The target is the STAS domain of a sulfate transporter/antisigma-factor antagonist protein from Pirellulaceae.

Target sequence: MSNLGSSPVNHSNQNHRDPSIEKGPCSNNGSEQTVTCSTQQLNSLKNARKLSQELVRWMRRQTESQEQSSQSVQTLKLDLGGVDRLSSVGVNELIEINRKARKMGVKLILTEVGEAVQEVFAVTRLERMFHVVNTSPS

Starting minibinder sequence: DILKIKAELKDEEAEALKKLRKAKKKGDKKEIKKLMRQFKKRVEKKIEKAEKEGDEDELIKFILMVIQFFAFVQRLLQ

Modelled complex:
């Protein structure tokens, strides 16, 4: 038996270490994951690539999970509420994430896209490449 | 051909910059907004045309060039 998904919890003497404290960004409802992004994460090449690598890792884990036998569509939501501008670096990384999600069968959704970023998407027609869903436009 | 669309956009960028510099020198904020709106509309049409005529990699390079130009203009107008 591989140790990838099985962990018979042995007796734990104390409080379990919280392996994940990222509640909002990583809320789990089976087939959907939400990640919150910031301007700093997207507007630096180093930070944007690091974020992209983490998202690809998540998508790979979802497609490799064999214990979820139903063929539900996996959804990755990127919450851009903390992003007030995008550089060409950030846009390029979002495009690459979208390409990889498409290749892996993961549905990518951008949420809470602010006015400045939405204007860039409209002018460059990136709205047609991305699924953008805002719950409260301003 | 996407190269032709790029050349046309570069001509429009140069024209837009000339008008934006004049409007900024006069402090005419209303004219600056008008010029930016008109230029953004032209860019959108060029990208739509490029979307139909180029492959995806060339389209993305074109889009990234446009975003870099907008960032330059924003710094210039501050």
């Amino acid at each position: 038996m591989s140790n990838l998904g099985s962990s018979p919890v042995n007796h734990s003497n104390q409080n379990h270490r919280d392996p994940s404290i990222e509640k909002g960004p990583c809320s789990n409802n089976g087939s959907e994951q939400t990640v919150t992004c910031s301007t700093q994460q997207l507007n630096s090449l180093k930070n944007a690539r690091k974020l992209s690598q983490e998202l690809v890792r998540w998508m790979r884990r979802q497609t490799e999970s064999q214990e979820q036998s139903s063929q539900s569509v996996q959804t990755l939501k990127l919450d851009l509420g903390g992003v007030d501008r995008l550089s060409s670096v950030g846009v390029n990384e979002l495009i690459e994430i979208n390409r990889k999600a498409r290749k892996m069968g993961v549905k990518l959704i951008l949420t809470e896209v602010g006015e400045a970023v939405q204007e860039v998407f409209a002018v460059t027609r990136l709205e047609r490449m991305f699924h953008v869903v805002n719950t409260s436009p301003s | 051909d996407i190269l032709k669309i790029k050349a046309e956009l570069k001509d429009e960028e140069a024209e837009a910059l000339k008008k934006l510099r004049k409007a900024k020198k006069k402090g005419d904020k209303k004219e600056i907004k008008k010029l930016m709106r008109q230029f953004k509309k032209r860019v959108e049409k060029k990208i739509e045309k490029a979307e139909k005529e180029g492959d995806e990699d060339e389209l993305i390079k074109f889009i990234l060039m446009v975003i870099q130009f907008f960032a330059f203009v924003q710094r210039l107008l501050q």

All structures and outcomes below are computational predictions, and none has been tested experimentally.

The mutant I47T/E56W/I67M is strongly disfavored by the calculation relative to the starting design, which remains the baseline. Originally, binder Ile47 rests against target Thr124 and Arg125, Glu56 pairs with target Arg99, and Ile67 contacts target Ser88, Val91, Val120 and Thr124. The mutant has no reliable bound model, so the damage cannot be assigned to one position.

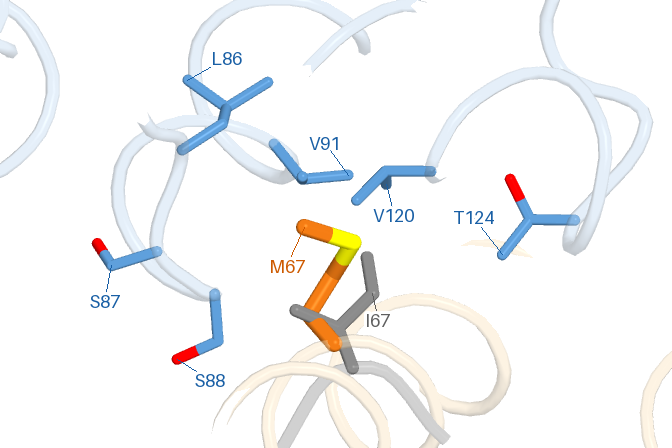
I67M near target Ser88, Val91, Val120 and Thr124, with the old side chain gray, the new one orange and the target blue. In every panel, a dashed line is a polar contact in that particular model; the text counts only contacts that most of the models share.

E44N/I47N/E56D is also computed to be highly unfavorable, with no dependable placement on the target. Binder Glu44 and Ile47 both lie against target Arg125 in the baseline. Asp56 retains its charge, so a polar asparagine replacing the hydrophobic Ile47 is a plausible, unproven cause.

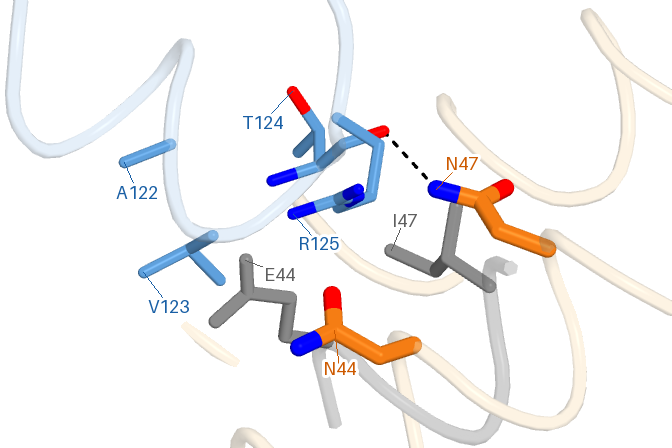
I47N and E44N beside target Val123, Thr124 and Arg125.

The calculation strongly disfavors E44A/E56Q/L59V/I67Q, again leaving the binding mode unresolved. The mutations remove acids beside target Arg125 and Arg99 and shorten binder Leu59, which only grazes target Met129. They also place a long polar side chain among target Val91, Val120 and Thr124, where it may be poorly accommodated.

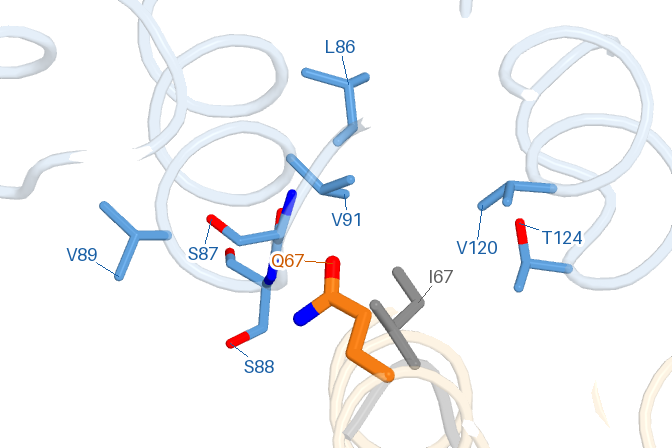
I67Q, overlaid on the earlier design's pose, near target Ser88, Val91, Val120 and Thr124.

E44R/Q68E is computed to be favorable and becomes the baseline. On binder helix 2, Arg44 lies along target Arg125 as the glutamate did, despite the charge reversal. On helix 3, Glu68 keeps the contact with target Ser88 and adds a hydrogen bond, for which a carboxylate is a good acceptor. Either mutation could supply the gain.

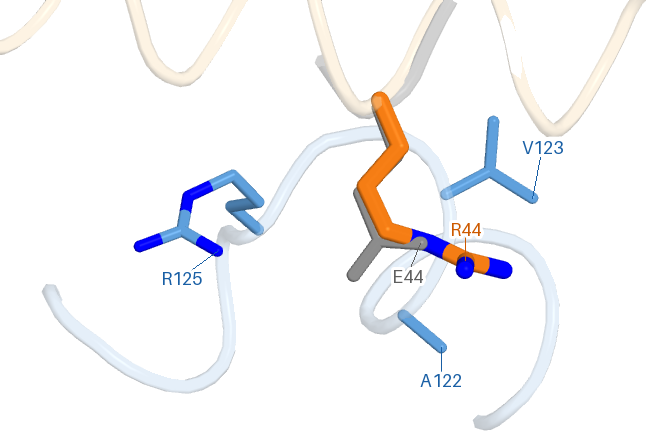
E44R beside target Ala122, Val123 and Arg125.

I47V/F62Y is disfavored by the calculation and is dropped. Binder Val47 still meets target Thr124 and Arg125, and position 62 has no persistent target contact with either ring. Binder Arg44 loses its contact with target Arg125, but it is unclear which mutation is responsible.

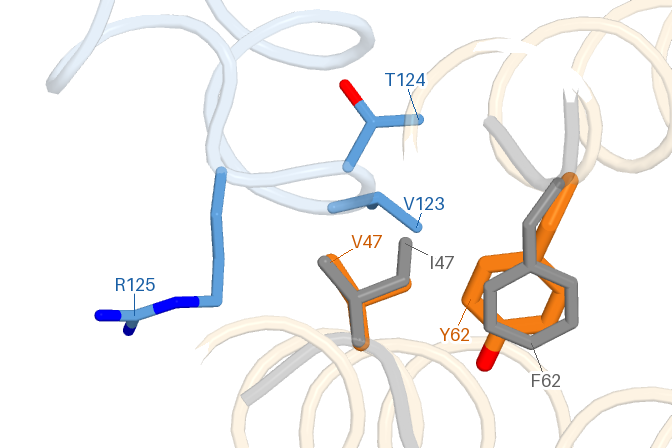
I47V and F62Y, with target Val123, Thr124 and Arg125.

The calculation favors I47V/I60Q/I67V/A71Q, and all four mutations enter the baseline. Binder Gln60 preserves the contact with target Ile95 and adds hydrogen bonds to target Asn92, Glu96 and Arg99, which isoleucine cannot make. Val67 gives up target Val120 and Thr124 but keeps Ser88 and Val91 and gains Ser87, which the longer Gln71 also reaches. Val47 retains its partners, while binder Val66 and Phe70 pick up target Thr124 and Glu119, respectively. Helix 3 may be seated better, although no single mutation can be credited.

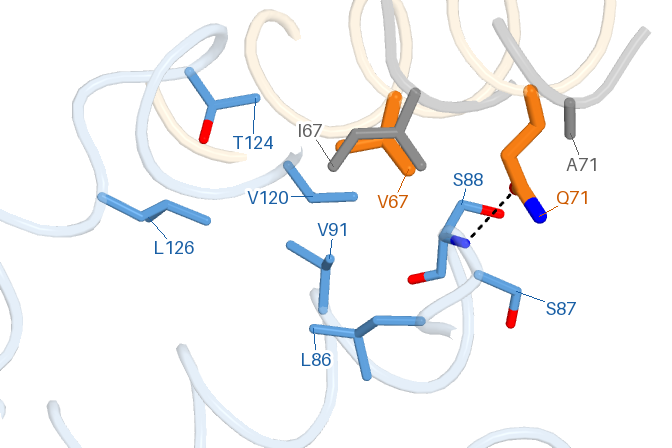
I67V and A71Q near target Ser87, Ser88, Val91, Val120 and Thr124.

E51G/Q60M/Q74L is computed to be markedly unfavorable. Binder Gly51 loses the salt bridge to target Arg125 and may weaken helix 2. Met60 touches target Ile95 but lacks the glutamine's hydrogen bonds, and Leu74 loses a marginal contact with target Glu119. Binder Arg44 also releases its baseline hydrogen bond to the target Ala122 backbone and its salt bridge to Glu127, suggesting a wider disturbance around Arg125.

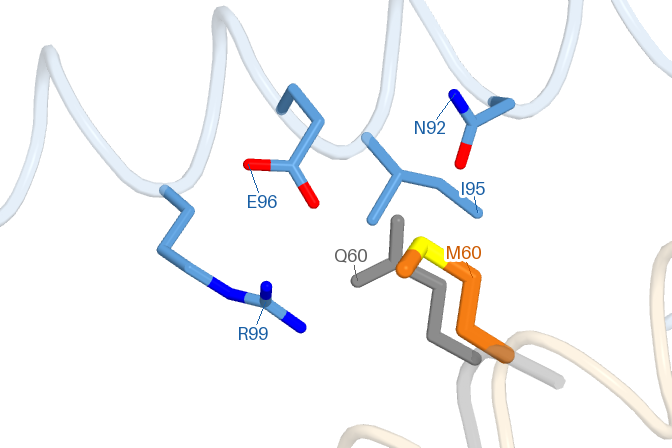
Q60M facing target Asn92, Ile95, Glu96 and Arg99.

L64F/F70H is heavily disfavored by the calculation, and no credible complex emerges. In the baseline, binder Leu64 fits against target Ser88, Val91 and Asn92, while Phe70 covers target Glu119, Val120 and Val123. A ring may crowd the first site, and the more polar histidine may suit the valines poorly.

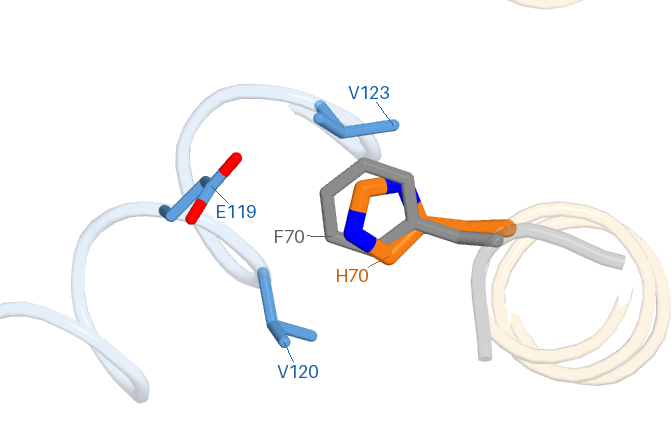
F70H beside target Glu119, Val120 and Val123.

E56P/Q71N is computed to be neutral, so the baseline stands. Binder Pro56 exchanges salt bridges with target Arg99 and Arg102 for a backbone hydrogen bond to Arg99. Asn71 trades contact with target Ser87 for a hydrogen bond to the target Leu86 backbone. These exchanges may balance, or the original contacts may contribute little.

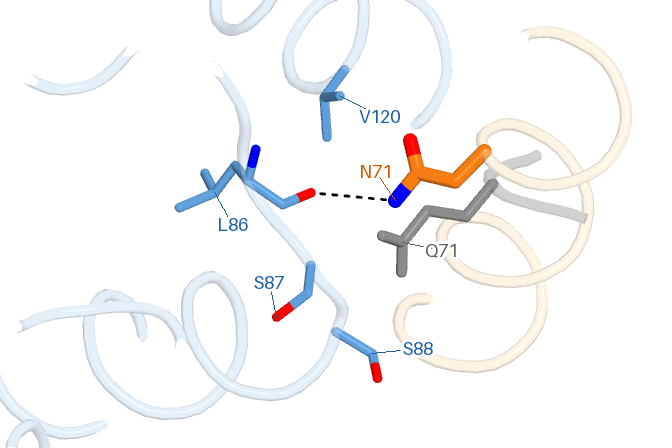
Q71N near target Leu86, Ser87 and Ser88.

The calculation is indifferent to K10A/F39W/E48K/E56D, which is not retained. Binder Lys48 stays against target Arg125 without the salt bridge, and the shorter Asp56 only brushes target Arg99. The larger Trp39 reaches target Val123, possibly compensating. Binder position 10 lies off the interface.

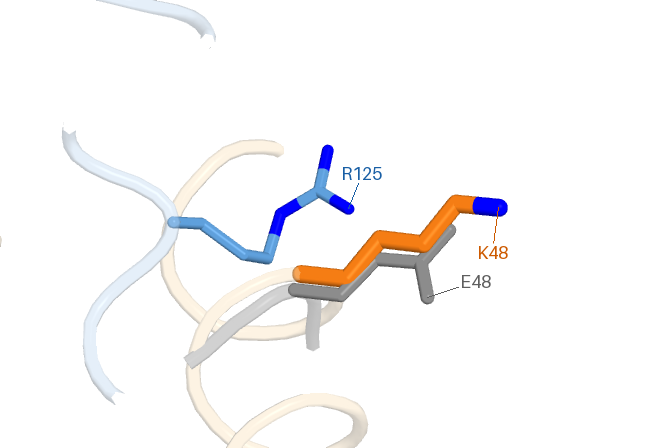
E48K beside target Arg125.

D1S/F39W/V73L is favored by the calculation and is adopted as the baseline. Binder Trp39 makes only a glancing contact with target Val123, and neither position 1 nor 73 engages the target steadily before or after. The contacts do not explain the improvement.

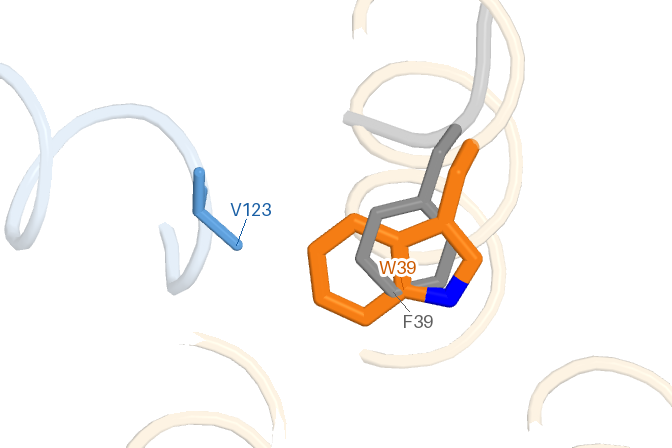
F39W near target Val123.

For E15D/E48K/Q60T/V67T, the computed outcome is essentially unchanged, and the baseline is kept. Binder Thr60 retains target Ile95 without the hydrogen bonds, and Thr67 retains only target Ser88. Lys48 brings a like charge near target Arg125, and binder Lys40 loses its salt bridge to target Glu119. Asp15 is off the interface. Added contacts from binder Trp39 and Val66 to target Val123 may compensate, but the Gln60 hydrogen bonds appear dispensable, making Gly51 the likelier culprit in E51G/Q60M/Q74L.

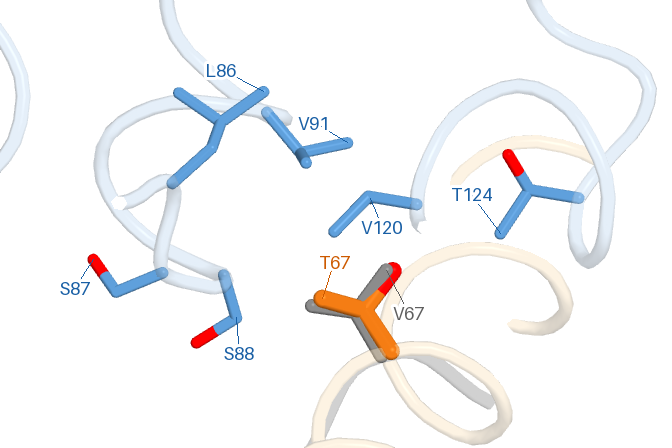
V67T near target Ser87, Ser88 and Val91.

K40I/E48Y/I63N is computed to be strongly unfavorable. Binder Ile40 and Tyr48 keep their contacts with target Val123 and Arg125, respectively, but lose the salt bridges to Glu119 and Arg125. Asn63 holds target Thr124 and loses Leu126. Because the preceding mutant tolerates losing both bridges, the polar amide at a hydrophobic site is the leading suspect.

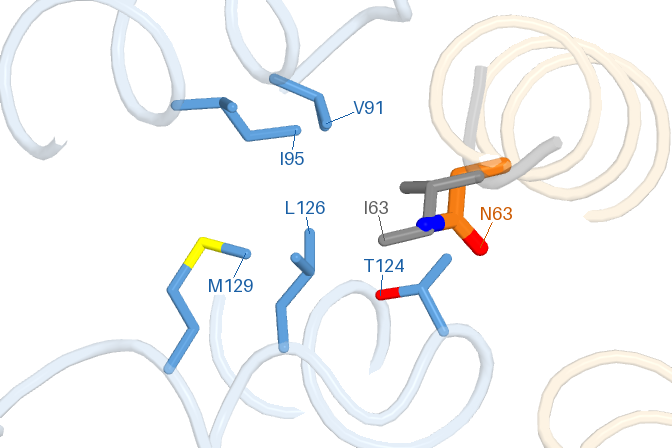
I63N among target Val91, Ile95, Thr124, Leu126 and Met129.

R42K/V43T/E56A/D57G comes out level with the baseline, which stays in place. Binder Ala56 and Gly57 abandon the salt bridges to target Arg99 and Arg102. Binder Thr43, Trp39 and Val66 settle against target Val123, while position 42 remains uninvolved. The acids at the start of helix 3 seem to contribute little, unless this packing masks their loss.

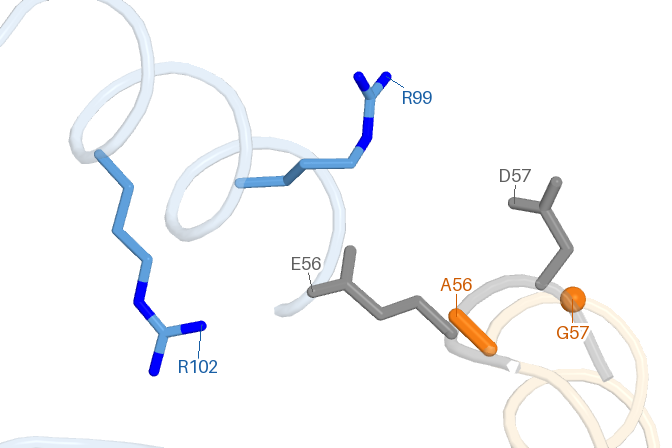
E56A and D57G opposite target Arg99 and Arg102.

E48K/E56A/D57G/Q74L is neither favored nor disfavored by the calculation and is set aside. The binder loses the salt bridges from positions 48, 56 and 57, the light touch of Gln74 on target Glu119, and the contact of Gln71 with target Ser87. No new packing appears, which supports a minor role for these interactions, perhaps because water competes for exposed charges.

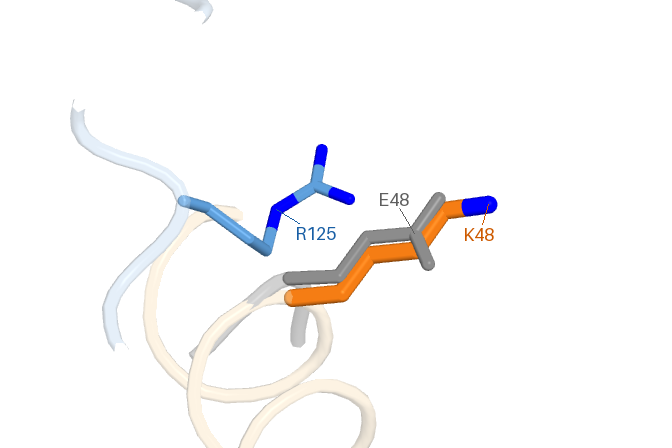
E48K next to target Arg125.

The calculation shows no clear preference for E48K/E68Q, and the baseline holds. Binder Lys48 again sits near the like-charged target Arg125, and Trp39 gains packing against target Val123. Gln68 touches target Ser88 without the hydrogen bond. This tolerated reversion hints that Arg44 matters more in E44R/Q68E, although the background differs.

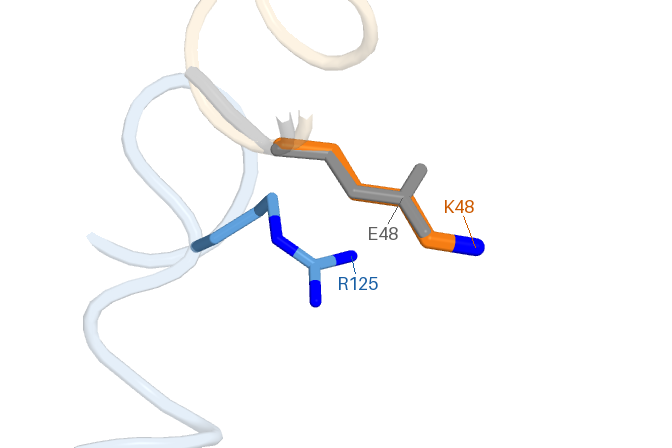
E48K alongside target Arg125.

R44A/D57E is computed to be unfavorable and is not carried forward. Binder Arg44 lies along target Arg125, donates a hydrogen bond to the Ala122 backbone and pairs with Glu127, whereas alanine only skims this surface. Glu57 loses the salt bridge to target Arg99. Since mutants with Gly57 tolerate that loss, removal of Arg44 is the more probable cause.

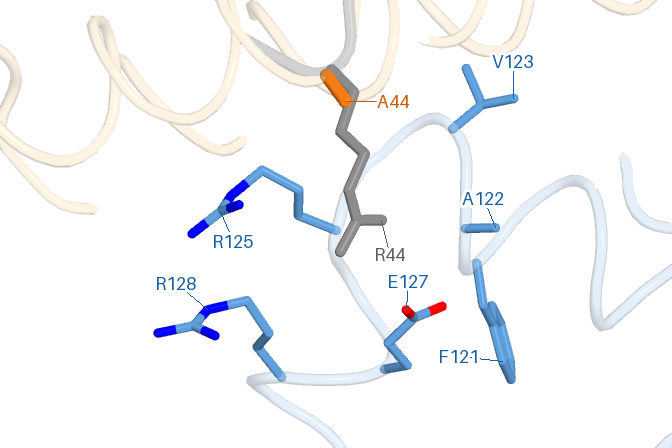
R44A near target Ala122, Val123, Arg125 and Glu127.

The best design overall carries D1S, F39W, E44R, I47V, I60Q, I67V, Q68E, A71Q and V73L. It is strongly favored over the start by the calculation, and its interface is predicted with confidence.

Final sequence: SILKIKAELKDEEAEALKKLRKAKKKGDKKEIKKLMRQWKKRVRKKVEKAEKEGDEDELQKFILMVVEFFQFLQRLLQ

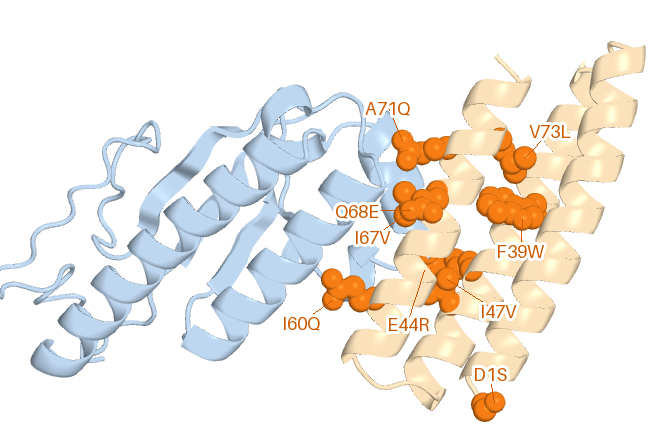
The final complex, with the target pale blue, the binder pale orange and side chains that differ from the start as orange spheres.

The predictions favor a binder whose helices 2 and 3 present a close-fitting hydrophobic surface, though every inference here rests on combined mutations. Binder Ile63 covers target Thr124 and Leu126, Leu64 meets target Val91, and the Phe70 ring covers target Val120 and Val123. Compact, branched side chains suit binder position 47, against target Thr124 and Arg125, and position 67, against target Ser88 and Val91.

Around this core, the predictions favor binder Arg44 reaching target Ala122 and Glu127, and Glu51 pairing with target Arg125. Binder Gln60, Glu68 and Gln71 add hydrogen bonds but appear replaceable, as do the acids at 48, 56 and 57. The changes to avoid, judging from the disfavored mutants, are polar residues at binder positions 47, 63 and 70, a bulky ring at 64, long flexible side chains at 67, glycine at 51 and shortening of Arg44.